User: The target is an acyl carrier protein from Actinomycetes.

Target sequence: MRTTSKSAMDGVIDFLRQRSPAVDGTDWSQDLIDMRILDSLAFVEFMFLLEELSGAQIDPQMIDVENFRTLERIDRAFFGGKGT

Starting minibinder: QEEKEEEEKLTKEEQDEVFYAIKEAFKIFRKLRYAARSPSSRREFRKILKEAKDELEKIFERDSDKVNEIVGSALESFLNFLEKRYEKYKEKQ

Predicted starting complex, target first:
Amino acid sequence: MRTTSKSAMDGVIDFLRQRSPAVDGTDWSQDLIDMRILDSLAFVEFMFLLEELSGAQIDPQMIDVENFRTLERIDRAFFGGKGT
Amino acid sequence: QEEKEEEEKLTKEEQDEVFYAIKEAFKIFRKLRYAARSPSSRREFRKILKEAKDELEKIFERDSDKVNEIVGSALESFLNFLEKRYEKYKEKQ
């Protein structure tokens, strides 16, 4: 049985959808930055969520808009694309 | 013309500035969370909070009003949250 429901990216998608229902968890190329998810305090909380989901401290050098532009980039930058 | 409608979205440069500020704030807030985990950290908590305020004020000197407004509001709310948490912790002592 594959990891189908509780990957780290499922947690990311849930967090983003709570703030913007327009986020499509099946479209990993959707531009999240244009959707204004960065307008609120939630982004700092989002960083702490990423540490929790990855199990590691986030290198501040990874905090760049292009690493957060899409779900694919978030997965690659913070989880190494290890969702199999 | 209708070029003003693009003001509803941040430009690429504004996006980069917001993320730079968030990166700096995250480094400071991580230190605050670690320093504030233990009661013996009260003096260090206040020192780190002051350092955080001083660093954040440098961010507010940028010329982009949109970036400053978004970052300032988010950081102030987070600092207020930390202060309330510290006060609650102090009352339990």

Model: Every structure and binding outcome here is a computed prediction, with no experimental measurement behind it.

User: The first candidate is Y34F. In binder helix 1, Y34 hydrogen-bonds to target Q57. What happens?

Model: Predicted binding is about unchanged, so the starting design remains the incumbent. Without the hydroxyl, F34 has no lasting target contact, suggesting that the bond matters little.

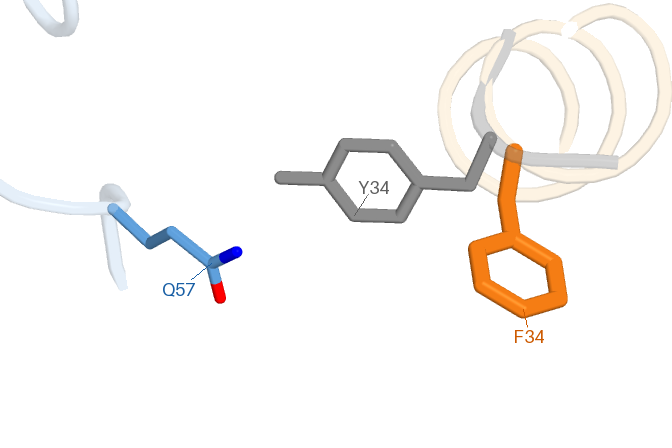
Y34F beside target Q57, with the old side chain gray, the new one orange and target residues blue. Only one of the repeated predictions is pictured each time, with dashes for its possible hydrogen bonds; the text follows the consensus of the predictions, so the two can differ.

User: What about Q15F+K23L+F26D+A74S? Q15 touches target I33 and R69, K23 meets P60 and I63, F26 lies against M47, F48, I58 and I63, and A74 grazes S40 and L41.

Model: Predicted binding is much weaker, with no reliable placement. Putting aspartate into a hydrophobic patch is a plausible cause, though no mutation is isolated.

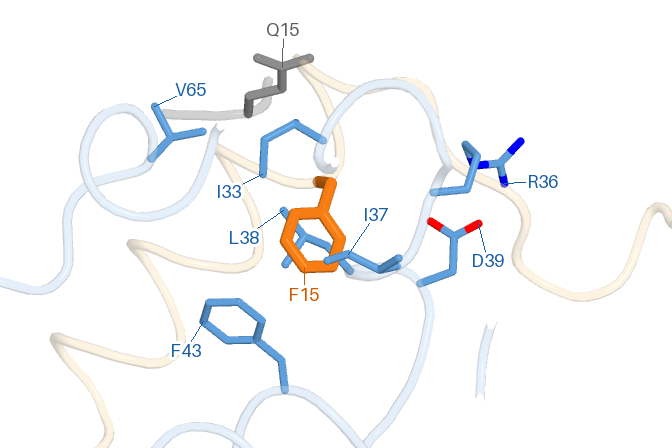
Q15F overlaid on the incumbent's pose, near target I33, R36 and L38.

User: And F26R alone, at that patch?

Model: It is a large predicted loss, and the pose is uncertain. Arginine's charge probably suits the nonpolar surface poorly, even with target E51 nearby.

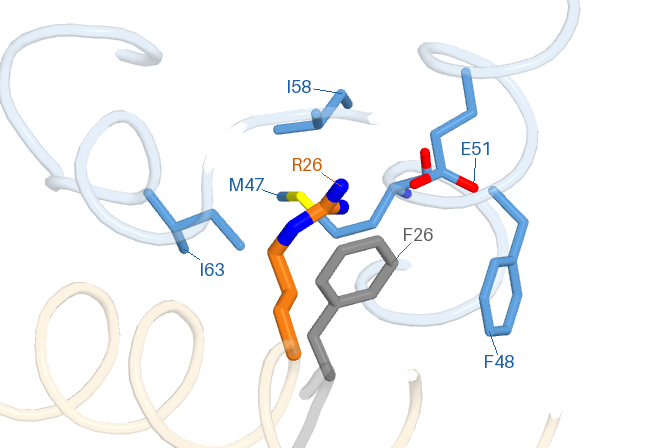
F26R overlaid on the incumbent's pose, near target M47, F48 and E51.

User: Does F26N differ, being uncharged?

Model: It is predicted to be harmful too, though less so, and has no dependable pose. A short, polar amide presumably cannot cover what the ring does.

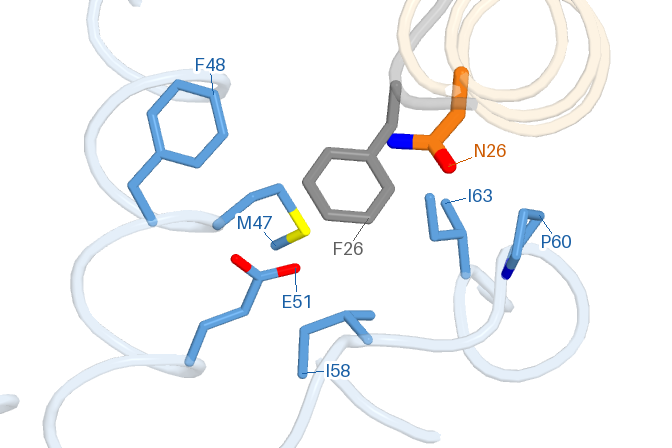
F26N among target M47, F48, I58 and I63.

User: How does the hydrophobic F26M fare?

Model: Predicted binding is far weaker, again without a clear pose. Hydrophobicity alone seems insufficient; the ring's flat, rigid shape may matter.

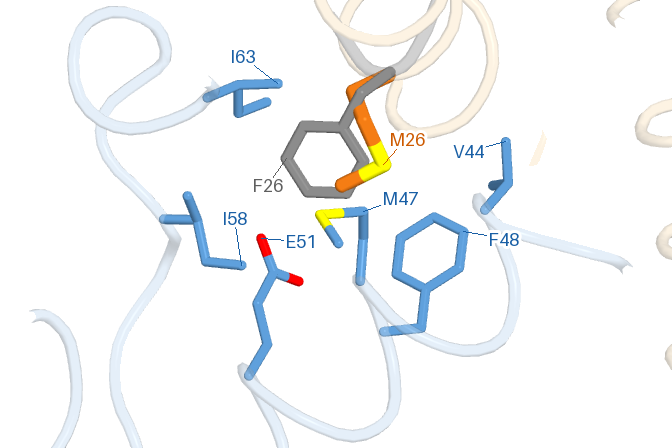
F26M near target V44, M47 and F48.

User: What about F26M+I70L+A74M? In binder helix 3, I70 brushes target L38, and A74 sits by S40 and L41.

Model: This is a predicted loss, milder than F26M alone. The helix 3 mutations may compensate partly, but the placement is too uncertain to show how.

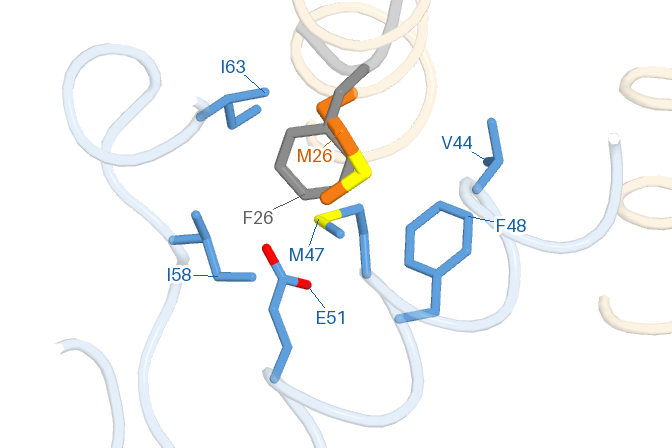
F26M near target M47, F48 and I63.

User: Next is F19D+I22V+K23D+Y34W. F19 nestles among target I33, L38, F43, I63, D64, V65 and F68. I22 touches F43 and I63, K23 meets P60 and I63, and Y34 bonds to Q57.

Model: Predicted binding is much weaker, and no trustworthy pose emerges. Burying D19 in a largely oily pocket beside target D64 is a likely, though unisolated, cause.

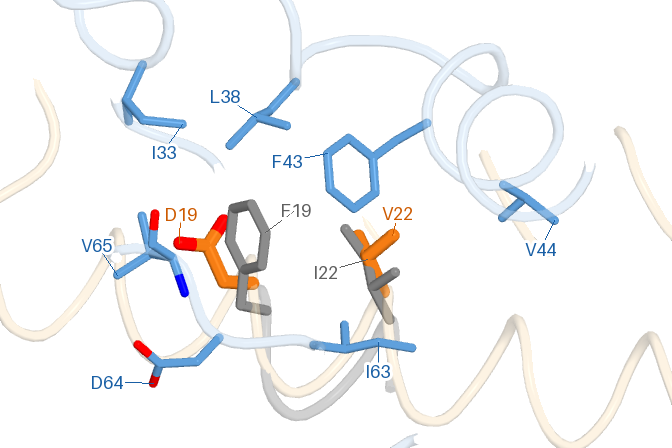
F19D and I22V overlaid on the incumbent's pose, near target F43, I63 and D64.

User: And E8A+Q15G+F29L+F78K? E8, in a binder loop, skims target R36, Q15 bonds to R69, and F29 and F78 rest on V44 and F48 respectively.

Model: The set is predicted to be harmful and leaves the pose unresolved. Losing the rings may cost hydrophobic cover, and glycine may loosen helix 1.

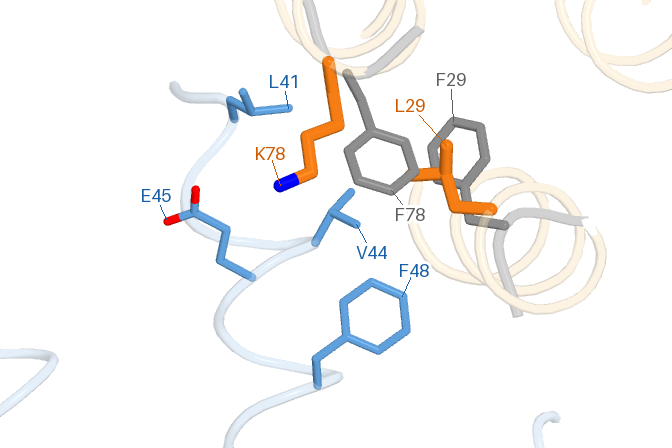
F78K and F29L overlaid on the incumbent's pose, near target V44 and F48.

User: What does K4R+K23A+A74V do? K4 has no regular partner, K23 leans on target P60 and I63, and A74 grazes S40 and L41.

Model: Predicted binding is stronger, making this the incumbent. The binder shifts: R4 brushes target D39, A23 meets F43, and V74 settles against S40 and L41. Binder D16 gains a salt bridge with target R69, while K12 loses its own with E66. Trimming position 23 and enlarging 74 may improve the fit, but the credit cannot be divided.

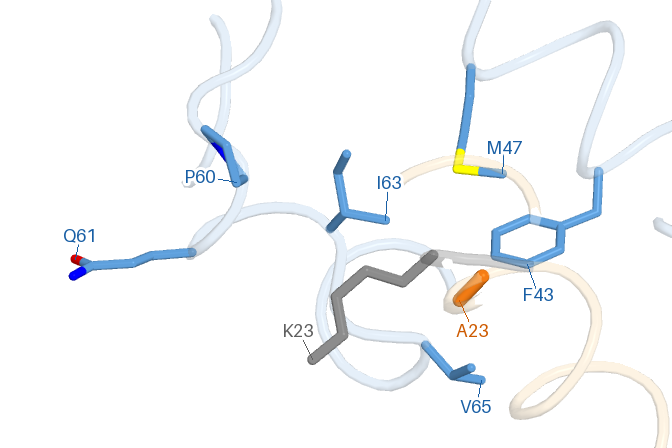
K23A near target F43, P60 and I63.

User: Then E3A+E8A+F19M+K27E? E3 is free, E8 skims target R36, F19 now touches I33, D39, S40, F43 and V65, and K27 meets I63.

Model: A predicted gain, and it becomes the incumbent. A3 stays free and A8 stays by target R36. M19 keeps most of the ring's neighbors and adds L38, E27 touches P60, and binder Y20 gains a hydrogen bond to target D64. Flexible methionine may suit this pocket, though its contribution is not isolated.

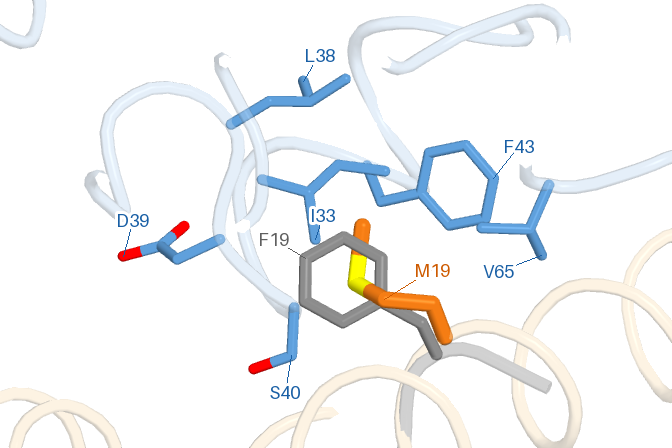
F19M among target I33, L38, F43 and V65.

User: How about V74L, where valine contacts target S40 and L41?

Model: Predicted binding is far weaker. Leucine keeps both partners, so local contacts do not explain it. Elsewhere, binder K12 pairs with target D34, D16 approaches that same acid, and Y20 loses its bond to D64, so the longer side chain may nudge the interface.

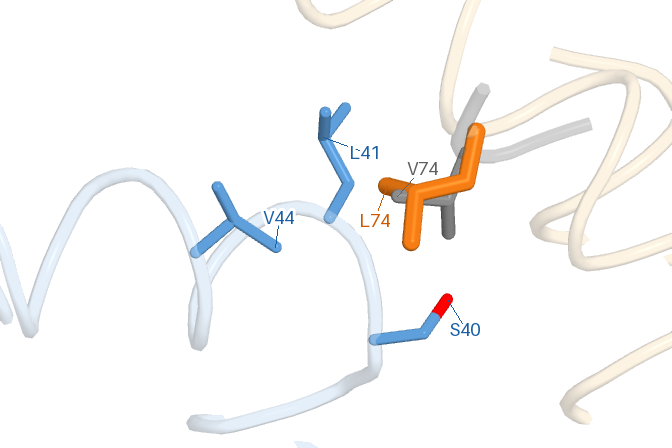
V74L beside target S40, L41 and V44.

User: What of E7Y+D16N+Y20R+F78L? E7, in the binder loop, hydrogen-bonds to target R36 and S40 beside the acidic D39. D16 pairs with R69, Y20 touches D64 and V65, and F78 covers V44 and F48.

Model: It is a large predicted loss, with no credible pose. Removing a salt bridge and aromatic packing together may be responsible.

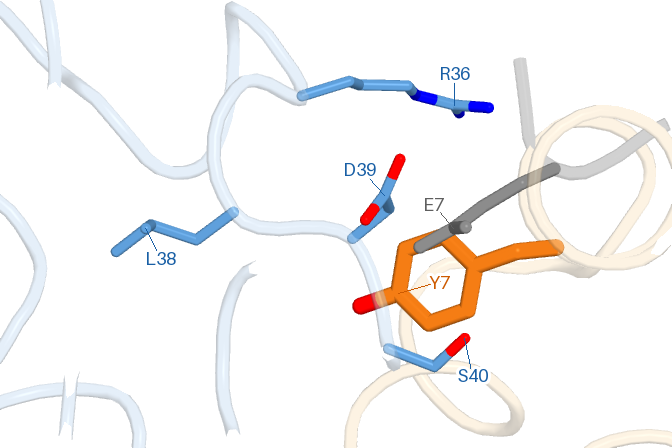
E7Y near target R36, D39 and S40.

User: And Q15E? Q15 now lies against target R36 and hydrogen-bonds to it.

Model: It is predicted to be very harmful, leaving the placement in doubt. Glutamate could pair with arginine, but repulsion from target D34 and D39 may outweigh that.

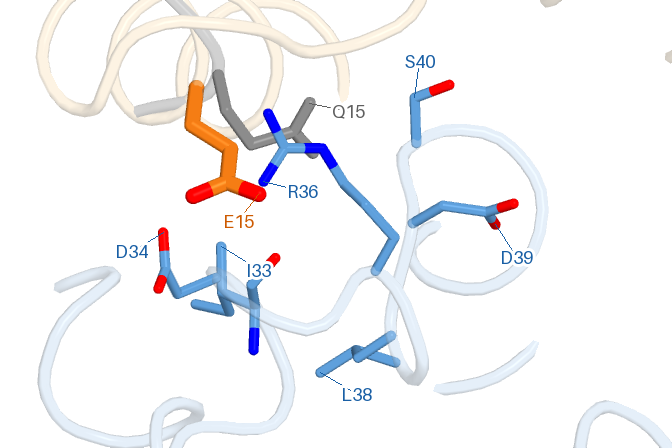
Q15E overlaid on the incumbent's pose, near target D34, R36 and D39.

User: What happens with F26M+R33K+I70F? F26 now contacts target M47, F48, E51 and P60, binder R33 rests on F48, and I70 brushes S40.

Model: Predicted binding is much weaker, without a settled pose. That matches the earlier F26M result, although the other mutations may contribute.

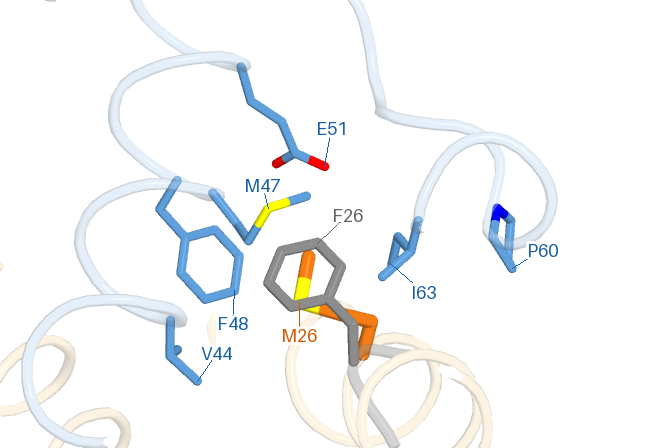
F26M among target M47, F48, E51 and P60.

User: And E7F+T11N+Y20D+F78Y? E7 bonds to target R36 and S40, T11 grazes R36, Y20 meets D64 and V65, and F78 covers V44 and F48.

Model: The combination is a predicted loss. In a shifted pose, F7 reaches target I33, S40, F43 and V65, Y78 keeps its partners, and N11 and D20 make no lasting contact. Replacing Y20 with an acid near target D64 could be the cost.

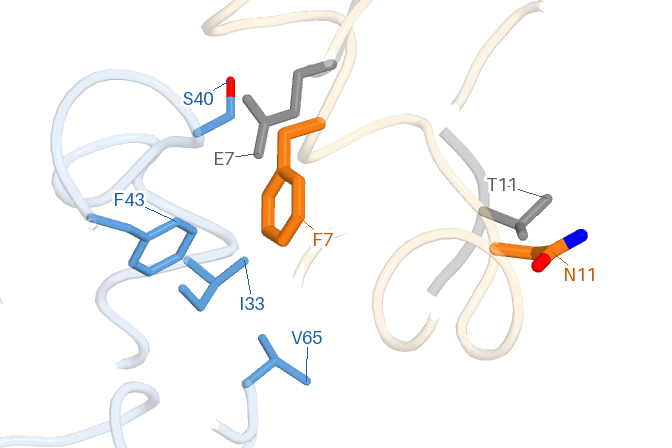
E7F and T11N near target I33, S40, F43 and V65, with the incumbent overlaid on the candidate's pose.

User: What about K12L+D16T+R30D? K12 sits near the like-charged target R69, with which D16 pairs. R30 forms a salt bridge with E51, bonds to the I58 backbone and touches F48 and Q57.

Model: Predicted binding is weaker. L12 meets target D34 and R36, but T16 only skims I33 and R69, and D30 hardly reaches F48. The lost salt bridges probably count, especially with D30 carrying the same charge as target E51.

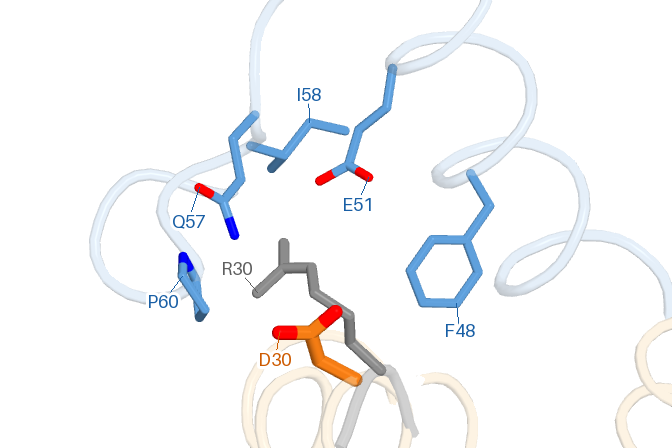
R30D near target F48, E51, Q57 and I58.

User: And E7F alone, replacing the glutamate that bonds to target R36 and S40 beside D39?

Model: It is predicted to be helpful and becomes the incumbent. The pose shifts, with F7 against target I33, S40, F43 and V65, and A8 against I33 and R36. Hydrophobic packing and relief from D39's charge apparently outweigh the lost hydrogen bonds. The earlier loss with E7F therefore likely comes from its companion mutations.

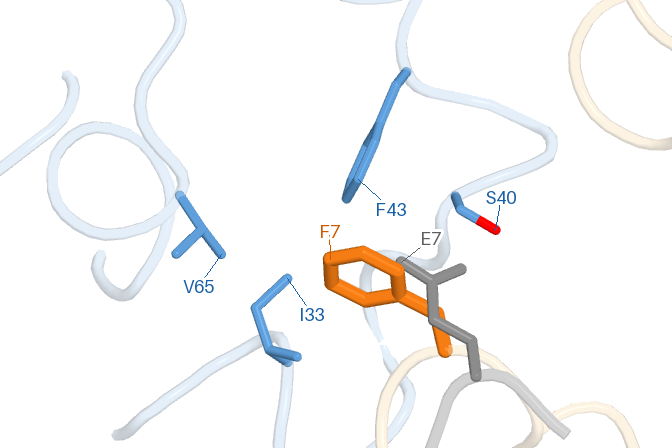
E7F near target I33, S40, F43 and V65, with the preceding binder overlaid on the candidate's pose.

User: Which design is best overall?

Model: That one, carrying E3A+K4R+E7F+E8A+F19M+K23A+K27E+A74V. Its interface is confidently modelled, and its predicted binding is far stronger than the starting design's.

Final sequence: QEAREEFAKLTKEEQDEVMYAIAEAFEIFRKLRYAARSPSSRREFRKILKEAKDELEKIFERDSDKVNEIVGSVLESFLNFLEKRYEKYKEKQ

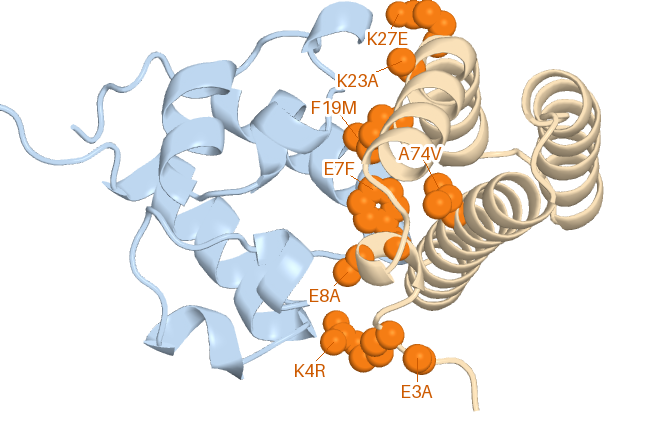
The final complex, with the target pale blue, the binder pale orange and mutated side chains as orange spheres.

User: What does this target want from a binder?

Model: The predictions favor broad hydrophobic cover. The clearest evidence is for phenylalanine at binder position 26, against target M47, F48 and I63, and at position 7, against I33, F43 and V65. Nonpolar M19 and I22 also meet target F43, while F29 and F78 cover V44 and F48. A small residue at 23 and valine at 74 fit, though they arrive together.

Around that core, the modelled binder pairs K12, R30 and R33 with target E66, E51 and E52 respectively, and neutral Q15 bonds to R69. The hydroxyl of binder Y34 appears dispensable.

The predictions argue against replacing F26, even with methionine, and against glutamate at 15 or leucine at 74. On the less certain evidence of combined mutations, they also disfavor acids at 19, 20 and 30.